Designing a nanobody against the ATP synthase epsilon chain

How do you cover a patch of protein that is greasy in the middle and charged at the rim? That is the problem posed by this site on the cyanobacterial ATP synthase epsilon chain. Its strands display hydrophobic side chains close to glutamates, and both charges and backbone polar groups are costly to bury without a partner. All the structures and binding effects here are computed, and none has been measured.

The target sequence: MGLSLKVISPDRTVVDAETDEVILPSTTGQLGILTDHAPLMSALETGVLRYRQNNAWQTVALMGGFVEVEANEAIVLVTQAELGSEIDPTKARVELEAAEKHLATVKLEDRQEMIRAKQNVRRARARVQATTAV

The starting nanobody: EVQLVESGGGLVQPGGSLRLSCAASGGTFDTIRIGWFRQAPGKEREFVAAIRDGREFTAYADSVKGRFTISADNSKNTAYLQMNSLKPEDTAVYYCAKLERTESLDWGQGTLVTVSS

Computed backbone of the complex, before any changes:
């Protein structure tokens, strides 16, 4: 037992687990948290959170937010989160292909749609990646 | 138990500035842990910025880094979001949330920011 991990979306707690290692998609790169880590607050990008439970790695596809670490508690607040085990890998790959195709059709001058399409690709890629580490 | 009131929203032209306030009451703490989130109509709520006062920890979403500054005043239990160089894509309802809960966030009612010519 070492580190309490909570992953919280606006509507619910998605993960409430004890773990010994958490790997997070920080805006400054991949961030690894072990027991007795110094206090930290960091912004998170869209990506995959990984944590070890019962000698197995678990994955969470998450959208942007932040993490706070203190006193062996890691609290992750995000706008969306899905457990990798709950994501259909085939559907996720189809959605990624569709998102990439859509992005390729967006005109550069359509700034709002370009931003939205890029975000959609990032989300779809994270969901696919979350299925491959299970 | 803790109540959050956002204020400072309004209509502003692109390139303009606004300062949002998030006042918290009902708690007695050495530090303020406040996050700002926003939700455009028909879109998902997204993270903007967070602060833990007393530790000088801040975090910003890439979309606002360099343009927005979060700060806090412990004597007033208030966090502020200074928004400069505003763009139409910053149009949203802005929510603050207190981060001391371990199971769910306490959200305020939100304050509307509209960036339009």
């Amino acid at each position: 037992m070492g580190l309490s991990l909570k992953v919280i979306s606006p509507d619910r707690t998605v993960v409430d687990a004890e773990t010994d290692e958490v790997i997070l998609p920080s805006t400054t790169g991949q961030l690894g948290i072990l027991t007795d880590h110094a206090p930290l607050m960091s912004a998170l990008e869209t990506g995959v959170l990984r944590y070890r439970q019962n000698n197995a790695w678990q994955t969470v596809a998450l959208m942007g937010g932040f993490v706070e670490v203190e006193a062996n508690e890691a609290i992750v607040l995000v706008t969306q989160a899905e457990l990798g085990s709950e994501i259909d890998p085939t559907k996720a790959r189809v959605e990624l292909e569709a998102a990439e195709k859509h992005l390729a059709t967006v005109k550069l001058e359509d700034r709002q749609e370009m931003i939205r399409a890029k975000q959609n690709v990032r989300r779809a890629r994270a969901r696919v990646q979350a299925t491959t580490a299970v | 138990e803790v109540q959050l009131v956002e204020s400072g929203g309004g209509l502003v032209q692109p390139g303009g500035s606004l300062r949002l306030s998030c006042a918290a009451s009902g708690g007695t703490f050495d530090t303020i842990r406040i996050g700002w989130f926003r939700q455009a109509p028909g879109k998902e709520r997204e993270f903007v910025a967070a602060i833990r006062d007393g530790r000088e920890f801040t975090a910003y979403a890439d979309s606002v880094k360099g343009r927005f500054t979060i700060s806090a005043d412990n004597s007033k239990n208030t966090a502020y979001l200074q928004m400069n160089s505003l763009k139409p894509e910053d149009t949203a309802v802005y929510y603050c949330a207190k981060l001391e809960r371990t199971e769910s966030l306490d959200w305020g009612q939100g304050t509307l920011v509209t960036v339009s010519s």

Numbering runs sequentially along each chain, without an antibody numbering scheme. Every mutation is in the nanobody, and each mutant is compared with the parent sequence, meaning the best design up to that point.

With arginine 52 to serine, predicted binding is essentially unaffected. In CDR2, Arg52 forms salt bridges with the target's Glu68 and Glu70, whereas serine only grazes its Met41 and Glu68. A new salt bridge between the nanobody's Arg101 and the target's Glu73 may offset the loss. The parent sequence keeps its arginine.

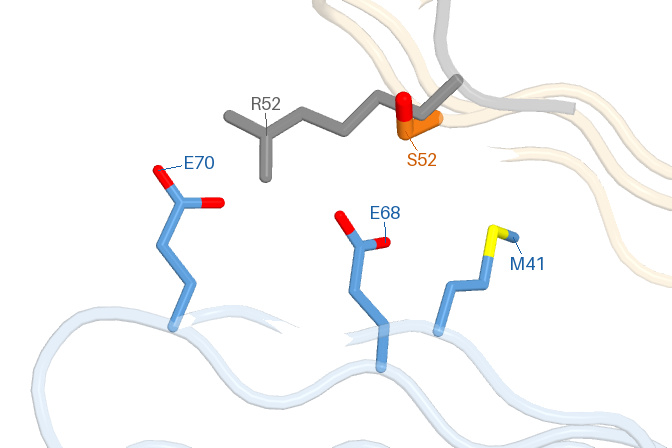
Arginine 52 to serine near Met41, Glu68 and Glu70, with the old side chain gray, the new one orange and target residues blue. Only one of the repeated predictions is pictured each time, with dashes for its possible hydrogen bonds; the description keeps to bonds found in a majority of the models.

The predicted affinity conferred by leucine 99 to proline plus leucine 105 to glutamine exceeds that of the parent sequence. Both CDR3 leucines rest on the target's Leu77, and Leu99 also meets its Phe66. Proline retains the Phe66 contact, while glutamine finds no lasting partner. The contacts don't explain the gain, though proline may stiffen the loop. Both mutations are carried forward.

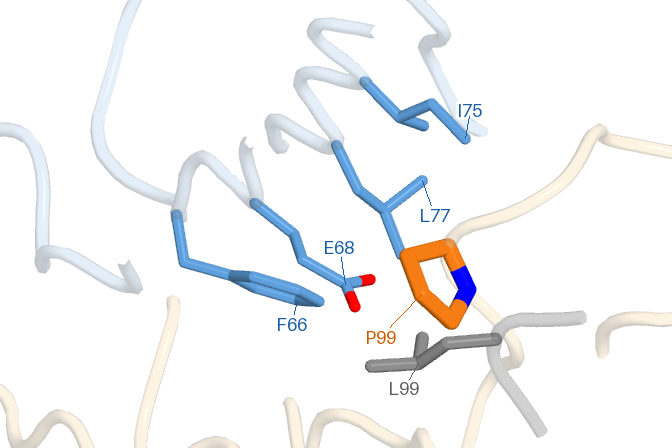
Leucine 99 to proline beside the target's Phe66, Glu68, Ile75 and Leu77.

Owing to arginine 33 to aspartate and arginine 101 to phenylalanine, the modelled complex weakens drastically, and no reliable docking arrangement emerges. Arg33 in CDR1 pairs with the target's Glu68, while Arg101 in CDR3 has no steady contact in this parent. Putting an acid opposite a glutamate is the likelier culprit, but the mutations aren't separated. Both are discarded.

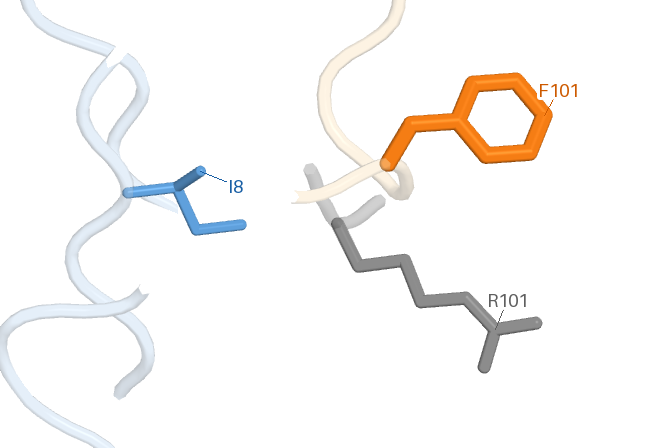
Arginine 101 to phenylalanine, shown with the target's Ile8.

The thing to know about phenylalanine 57 to methionine is that it strengthens the predicted interaction. Here the CDR2 ring lies against only the target's Pro39, whereas methionine reaches Leu40 and Met41 too. A flexible chain probably follows this surface better than a rigid ring. The nanobody's Arg55 also picks up a salt bridge to the target's Glu70. Met57 joins the parent sequence.

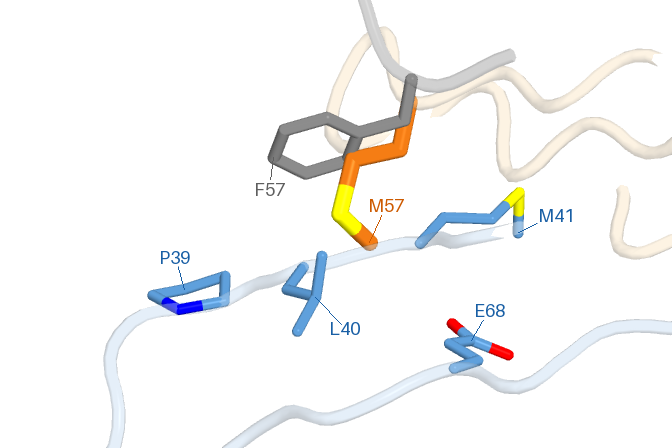
Phenylalanine 57 to methionine beside the target's Pro39, Leu40, Met41 and Glu68.

Due to alanine 97 to glutamate and proline 99 to methionine, the computed interaction is undermined. In CDR3, Ala97 just brushes the target's Leu77, and glutamate makes no stable contact. Met99 keeps the target's Phe66 but trades Leu77 for Glu68. An unpaired charge near hydrophobic surface could be responsible, as could a looser loop. Neither mutation is kept.

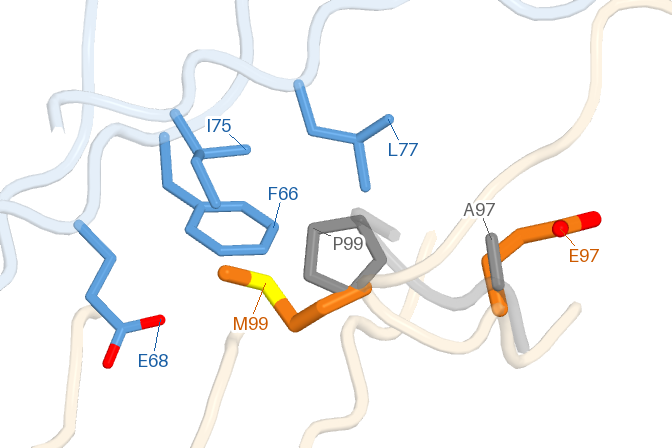
Proline 99 to methionine and alanine 97 to glutamate near the target's Phe66, Glu68, Ile75 and Leu77.

On combining alanine 50 to glutamate with arginine 55 to tyrosine, predicted binding suffers badly, with no dependable placement of the nanobody. In the parent's CDR2, Ala50 nestles against the target's Met41 and Phe66, and Arg55 pairs with its Glu70. The mutant plausibly forces a charge into a tight, oily spot while also giving up a salt bridge. The parent sequence stands.

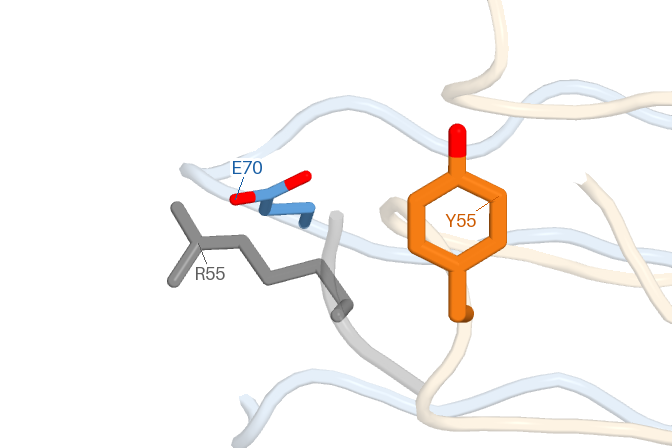
Arginine 55 to tyrosine, overlaid on the earlier design's pose, beside the target's Glu70.

The affinity expected from isoleucine 51 to leucine plus arginine 55 to leucine about equals that of the parent sequence. Either residue at 51 hardly meets the target's Met41. Leu55 still leans on the target's Glu70 without the salt bridge, so that charge seems dispensable, perhaps because water competes for it. The pair is not adopted.

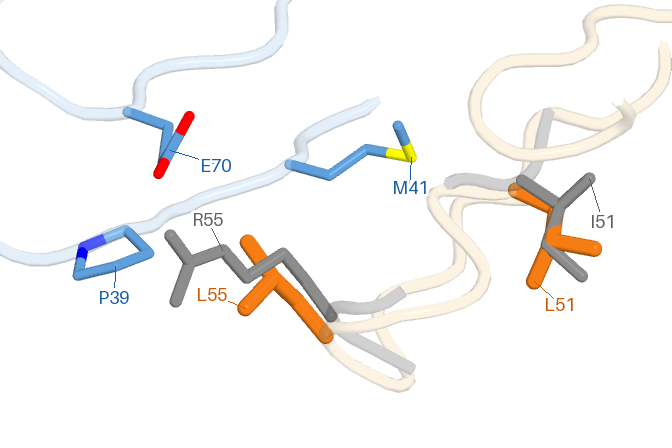
Arginine 55 to leucine and isoleucine 51 to leucine near the target's Pro39, Met41 and Glu70.

With arginine 55 to glycine and methionine 57 to phenylalanine, the modelled complex weakens. Glycine abandons the target's Glu70 altogether, and the restored ring touches its Pro39 and Leu40 but misses Met41. That fits the earlier preference for methionine, although the glycine's share of the loss is unknown. Both are dropped.

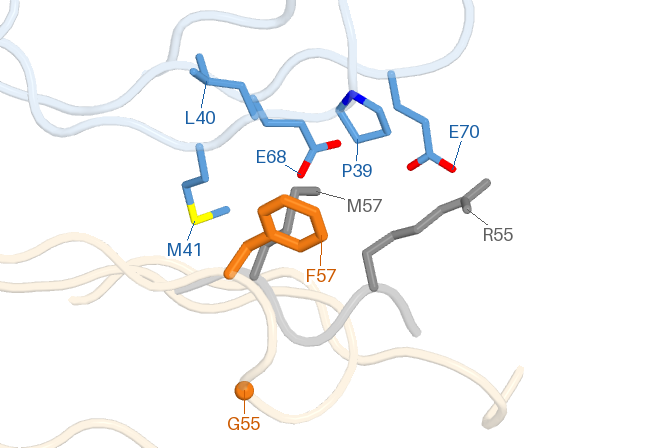
Methionine 57 to phenylalanine and arginine 55 to glycine near the target's Pro39, Leu40, Met41, Glu68 and Glu70.

As for arginine 33 to isoleucine, it strengthens the predicted interaction. The salt bridge to the target's Glu68 gives way to packing against both that residue and Phe66. The nanobody's Pro99 meanwhile moves from the target's Phe66 to its Ile75. Covering the aromatic ring with a branched hydrophobe appears to be worth more than pairing charges here. Ile33 enters the parent sequence.

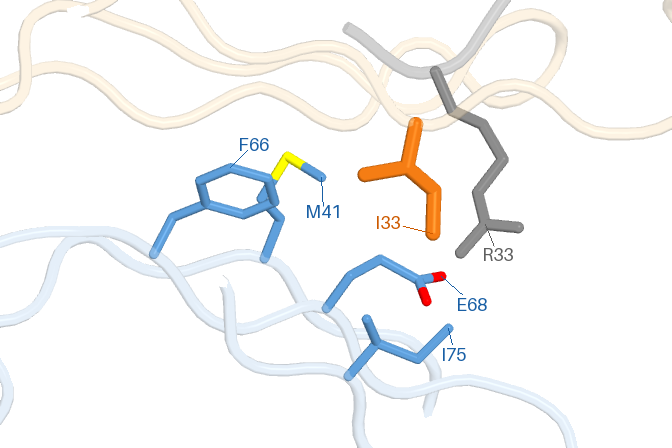
Arginine 33 to isoleucine among the target's Met41, Phe66, Glu68 and Ile75.

Due to glycine 35 to threonine, the computed interaction is severely undermined. This CDR1 glycine scarcely touches the target's Phe66, while threonine presses on both Phe66 and Leu77. However, the nanobody's Phe37, Phe47 and Ala50 lose their contacts with the target's Phe66, Ala43 and Met41, respectively. The added side chain probably props the surfaces apart, so glycine stays.

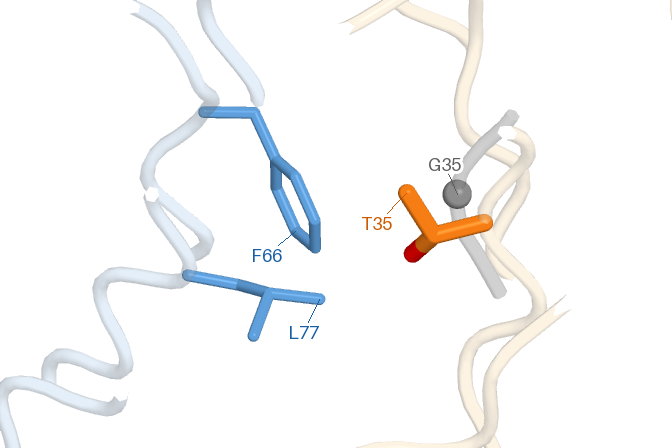
Glycine 35 to threonine against the target's Phe66 and Leu77.

With glutamate 103 to serine and serine 104 to glycine, predicted binding improves. The old CDR3 residues only skim the target's stretch from Asp11 to Thr13. Now Ser103 hydrogen bonds to the backbone of the target's Thr13, and Gly104 bonds to the same residue through its own backbone. The nanobody's Gln105 also gains a hydrogen bond to the backbone of the target's Ile8. Removing an acid near Asp11 and adding flexibility may both help the loop settle. The two are carried forward together.

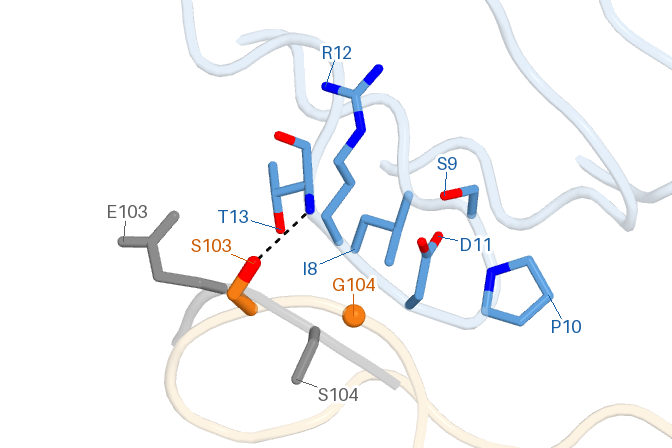
Serine 104 to glycine and glutamate 103 to serine along the target's Ile8 through Thr13.

The predicted affinity conferred by methionine 57 to aspartate plus threonine 58 to lysine trails that of the parent sequence. Met57 covers the target's Pro39, Leu40, Met41 and Glu68, but aspartate makes only glancing contact, and position 58 remains peripheral. Some CDR3 hydrogen bonds vanish too. A short acid seems ill suited to a hydrophobic patch bordered by glutamates. Neither mutation is retained.

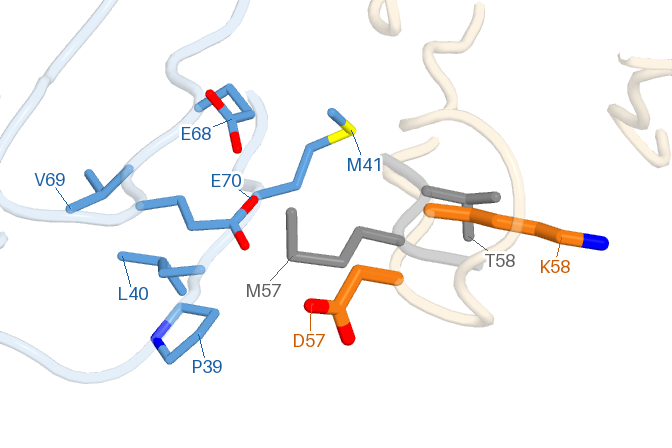
Methionine 57 to aspartate and threonine 58 to lysine near the target's Pro39 to Met41 and Glu68 to Glu70.

After methionine 57 to arginine and threonine 102 to glycine, the modelled complex holds about as well as before. Arginine's long stem preserves the packing on the target's Pro39, Leu40 and Met41, and its tip forms salt bridges with Glu68 and Glu70. Position 102 in CDR3 hardly reaches the target's Thr13 either way. The parent sequence is unchanged.

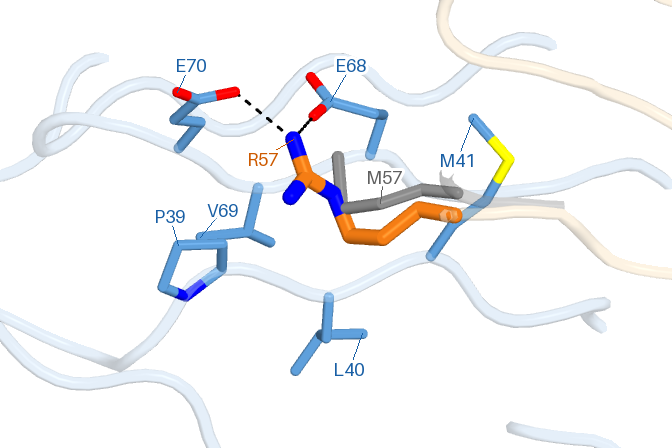
Methionine 57 to arginine near the target's Pro39 to Met41 and Glu68 to Glu70.

The thing to know about alanine 59 to glutamine plus glutamine 105 to isoleucine is that the pair greatly weakens the predicted interaction. In CDR2, Gln59 adds a hydrogen bond to the backbone of the target's Met41. Ile105 still packs well but lacks Gln105's hydrogen bonds to the backbone of the target's Ile8, Pro10 and Val78, and the nanobody's Ser103 lets go of the target's Thr13. Losing that network is the likelier cause, though crowding at 59 can't be excluded. Both are discarded.

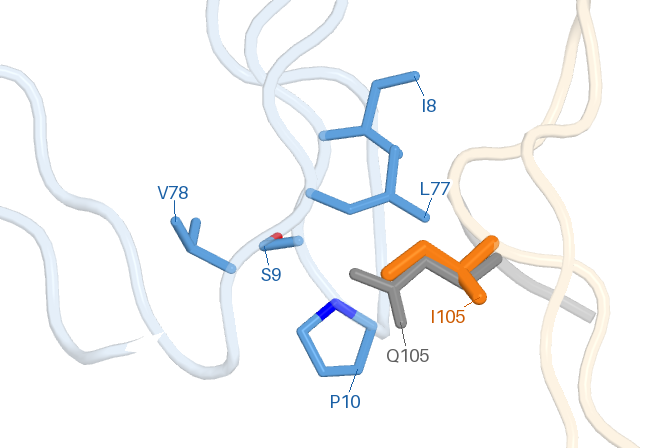
Glutamine 105 to isoleucine beside the target's Ile8, Ser9, Pro10, Leu77 and Val78.

With methionine 57 to arginine on its own, the computed interaction is undisturbed. The same packing and salt bridges to the target's Glu68 and Glu70 appear, suggesting that the Gly102 mutation was hiding no effect. The cost of stripping water from the charges may cancel their attraction. Methionine remains.

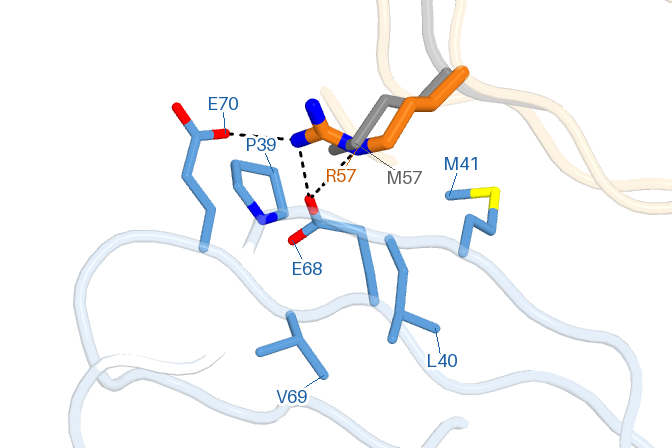
Methionine 57 to arginine with the target's Pro39, Leu40, Met41, Glu68, Val69 and Glu70.

On the matter of isoleucine 51 to valine, predicted binding hardly moves. Both side chains make only marginal contact with the target's Met41. Together with the leucine tried earlier, this suggests that similar hydrophobes are interchangeable at this CDR2 position. The parent sequence keeps isoleucine.

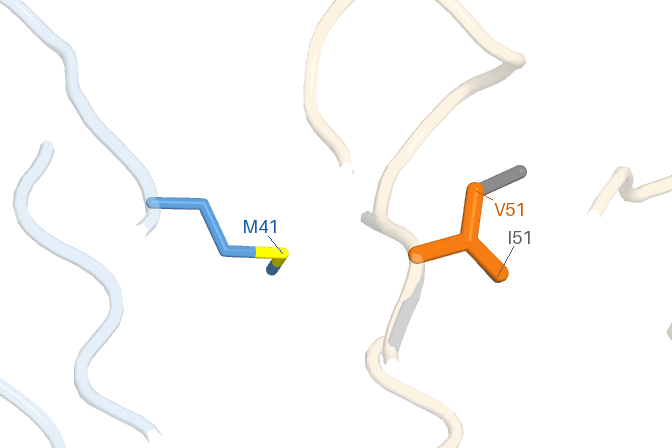
Isoleucine 51 to valine near the target's Met41.

The affinity expected from glycine 104 to asparagine falls below that of the parent sequence. The backbone hydrogen bond to the target's Thr13 disappears, and asparagine merely grazes its Asp11. The nanobody's Ser103 and Gln105 also lose their bonds to the target's Thr13 and Ile8. Glycine probably permits a close approach or backbone shape that a side chain hinders, and it stays.

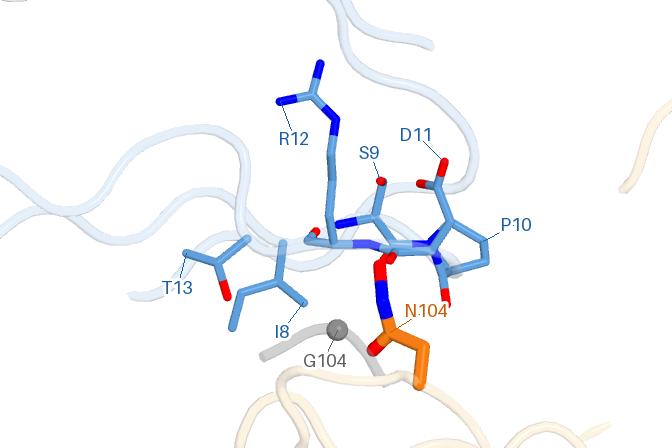
Glycine 104 to asparagine along the target's Ile8 through Thr13.

The best design overall carries Ile33, Met57, Pro99, Ser103, Gly104 and Gln105. It is predicted to bind far better than the starting nanobody, and its interface is modelled with confidence.

Its sequence: EVQLVESGGGLVQPGGSLRLSCAASGGTFDTIIIGWFRQAPGKEREFVAAIRDGREMTAYADSVKGRFTISADNSKNTAYLQMNSLKPEDTAVYYCAKPERTSGQDWGQGTLVTVSS

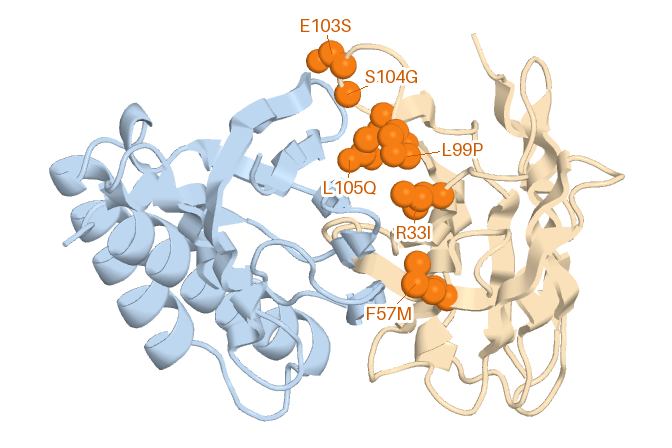
The final complex, with the target pale blue, the nanobody pale orange and side chains that differ from the start as orange spheres.

So what does this target want? The predictions favor a close hydrophobic fit over its Phe66 and Leu77, supplied by the nanobody's Ile33, Phe37, Phe47, Ala50 and Pro99, with glycine at 35 leaving room. Position 57 does best with a long, flexible chain, methionine or arginine, across the target's Pro39 to Met41. In CDR3 they favor Ser103, Gly104 and Gln105, a small, polar stretch that hydrogen bonds along the target's Ile8 to Thr13. At the edges, framework Trp107 rests on the target's Pro10, and Glu44 engages its Gln80 and Arg123.

The nanobody's Arg52 and Arg55 complement the target's Glu68 and Glu70, but each appears replaceable, and extra salt bridges there bring no predicted gain. The predictions argue against added bulk at 35 or 104. Less certainly, since these mutations come in pairs, they also disfavor acids at 33, 50, 57 or 97 and a purely hydrophobic side chain at 105.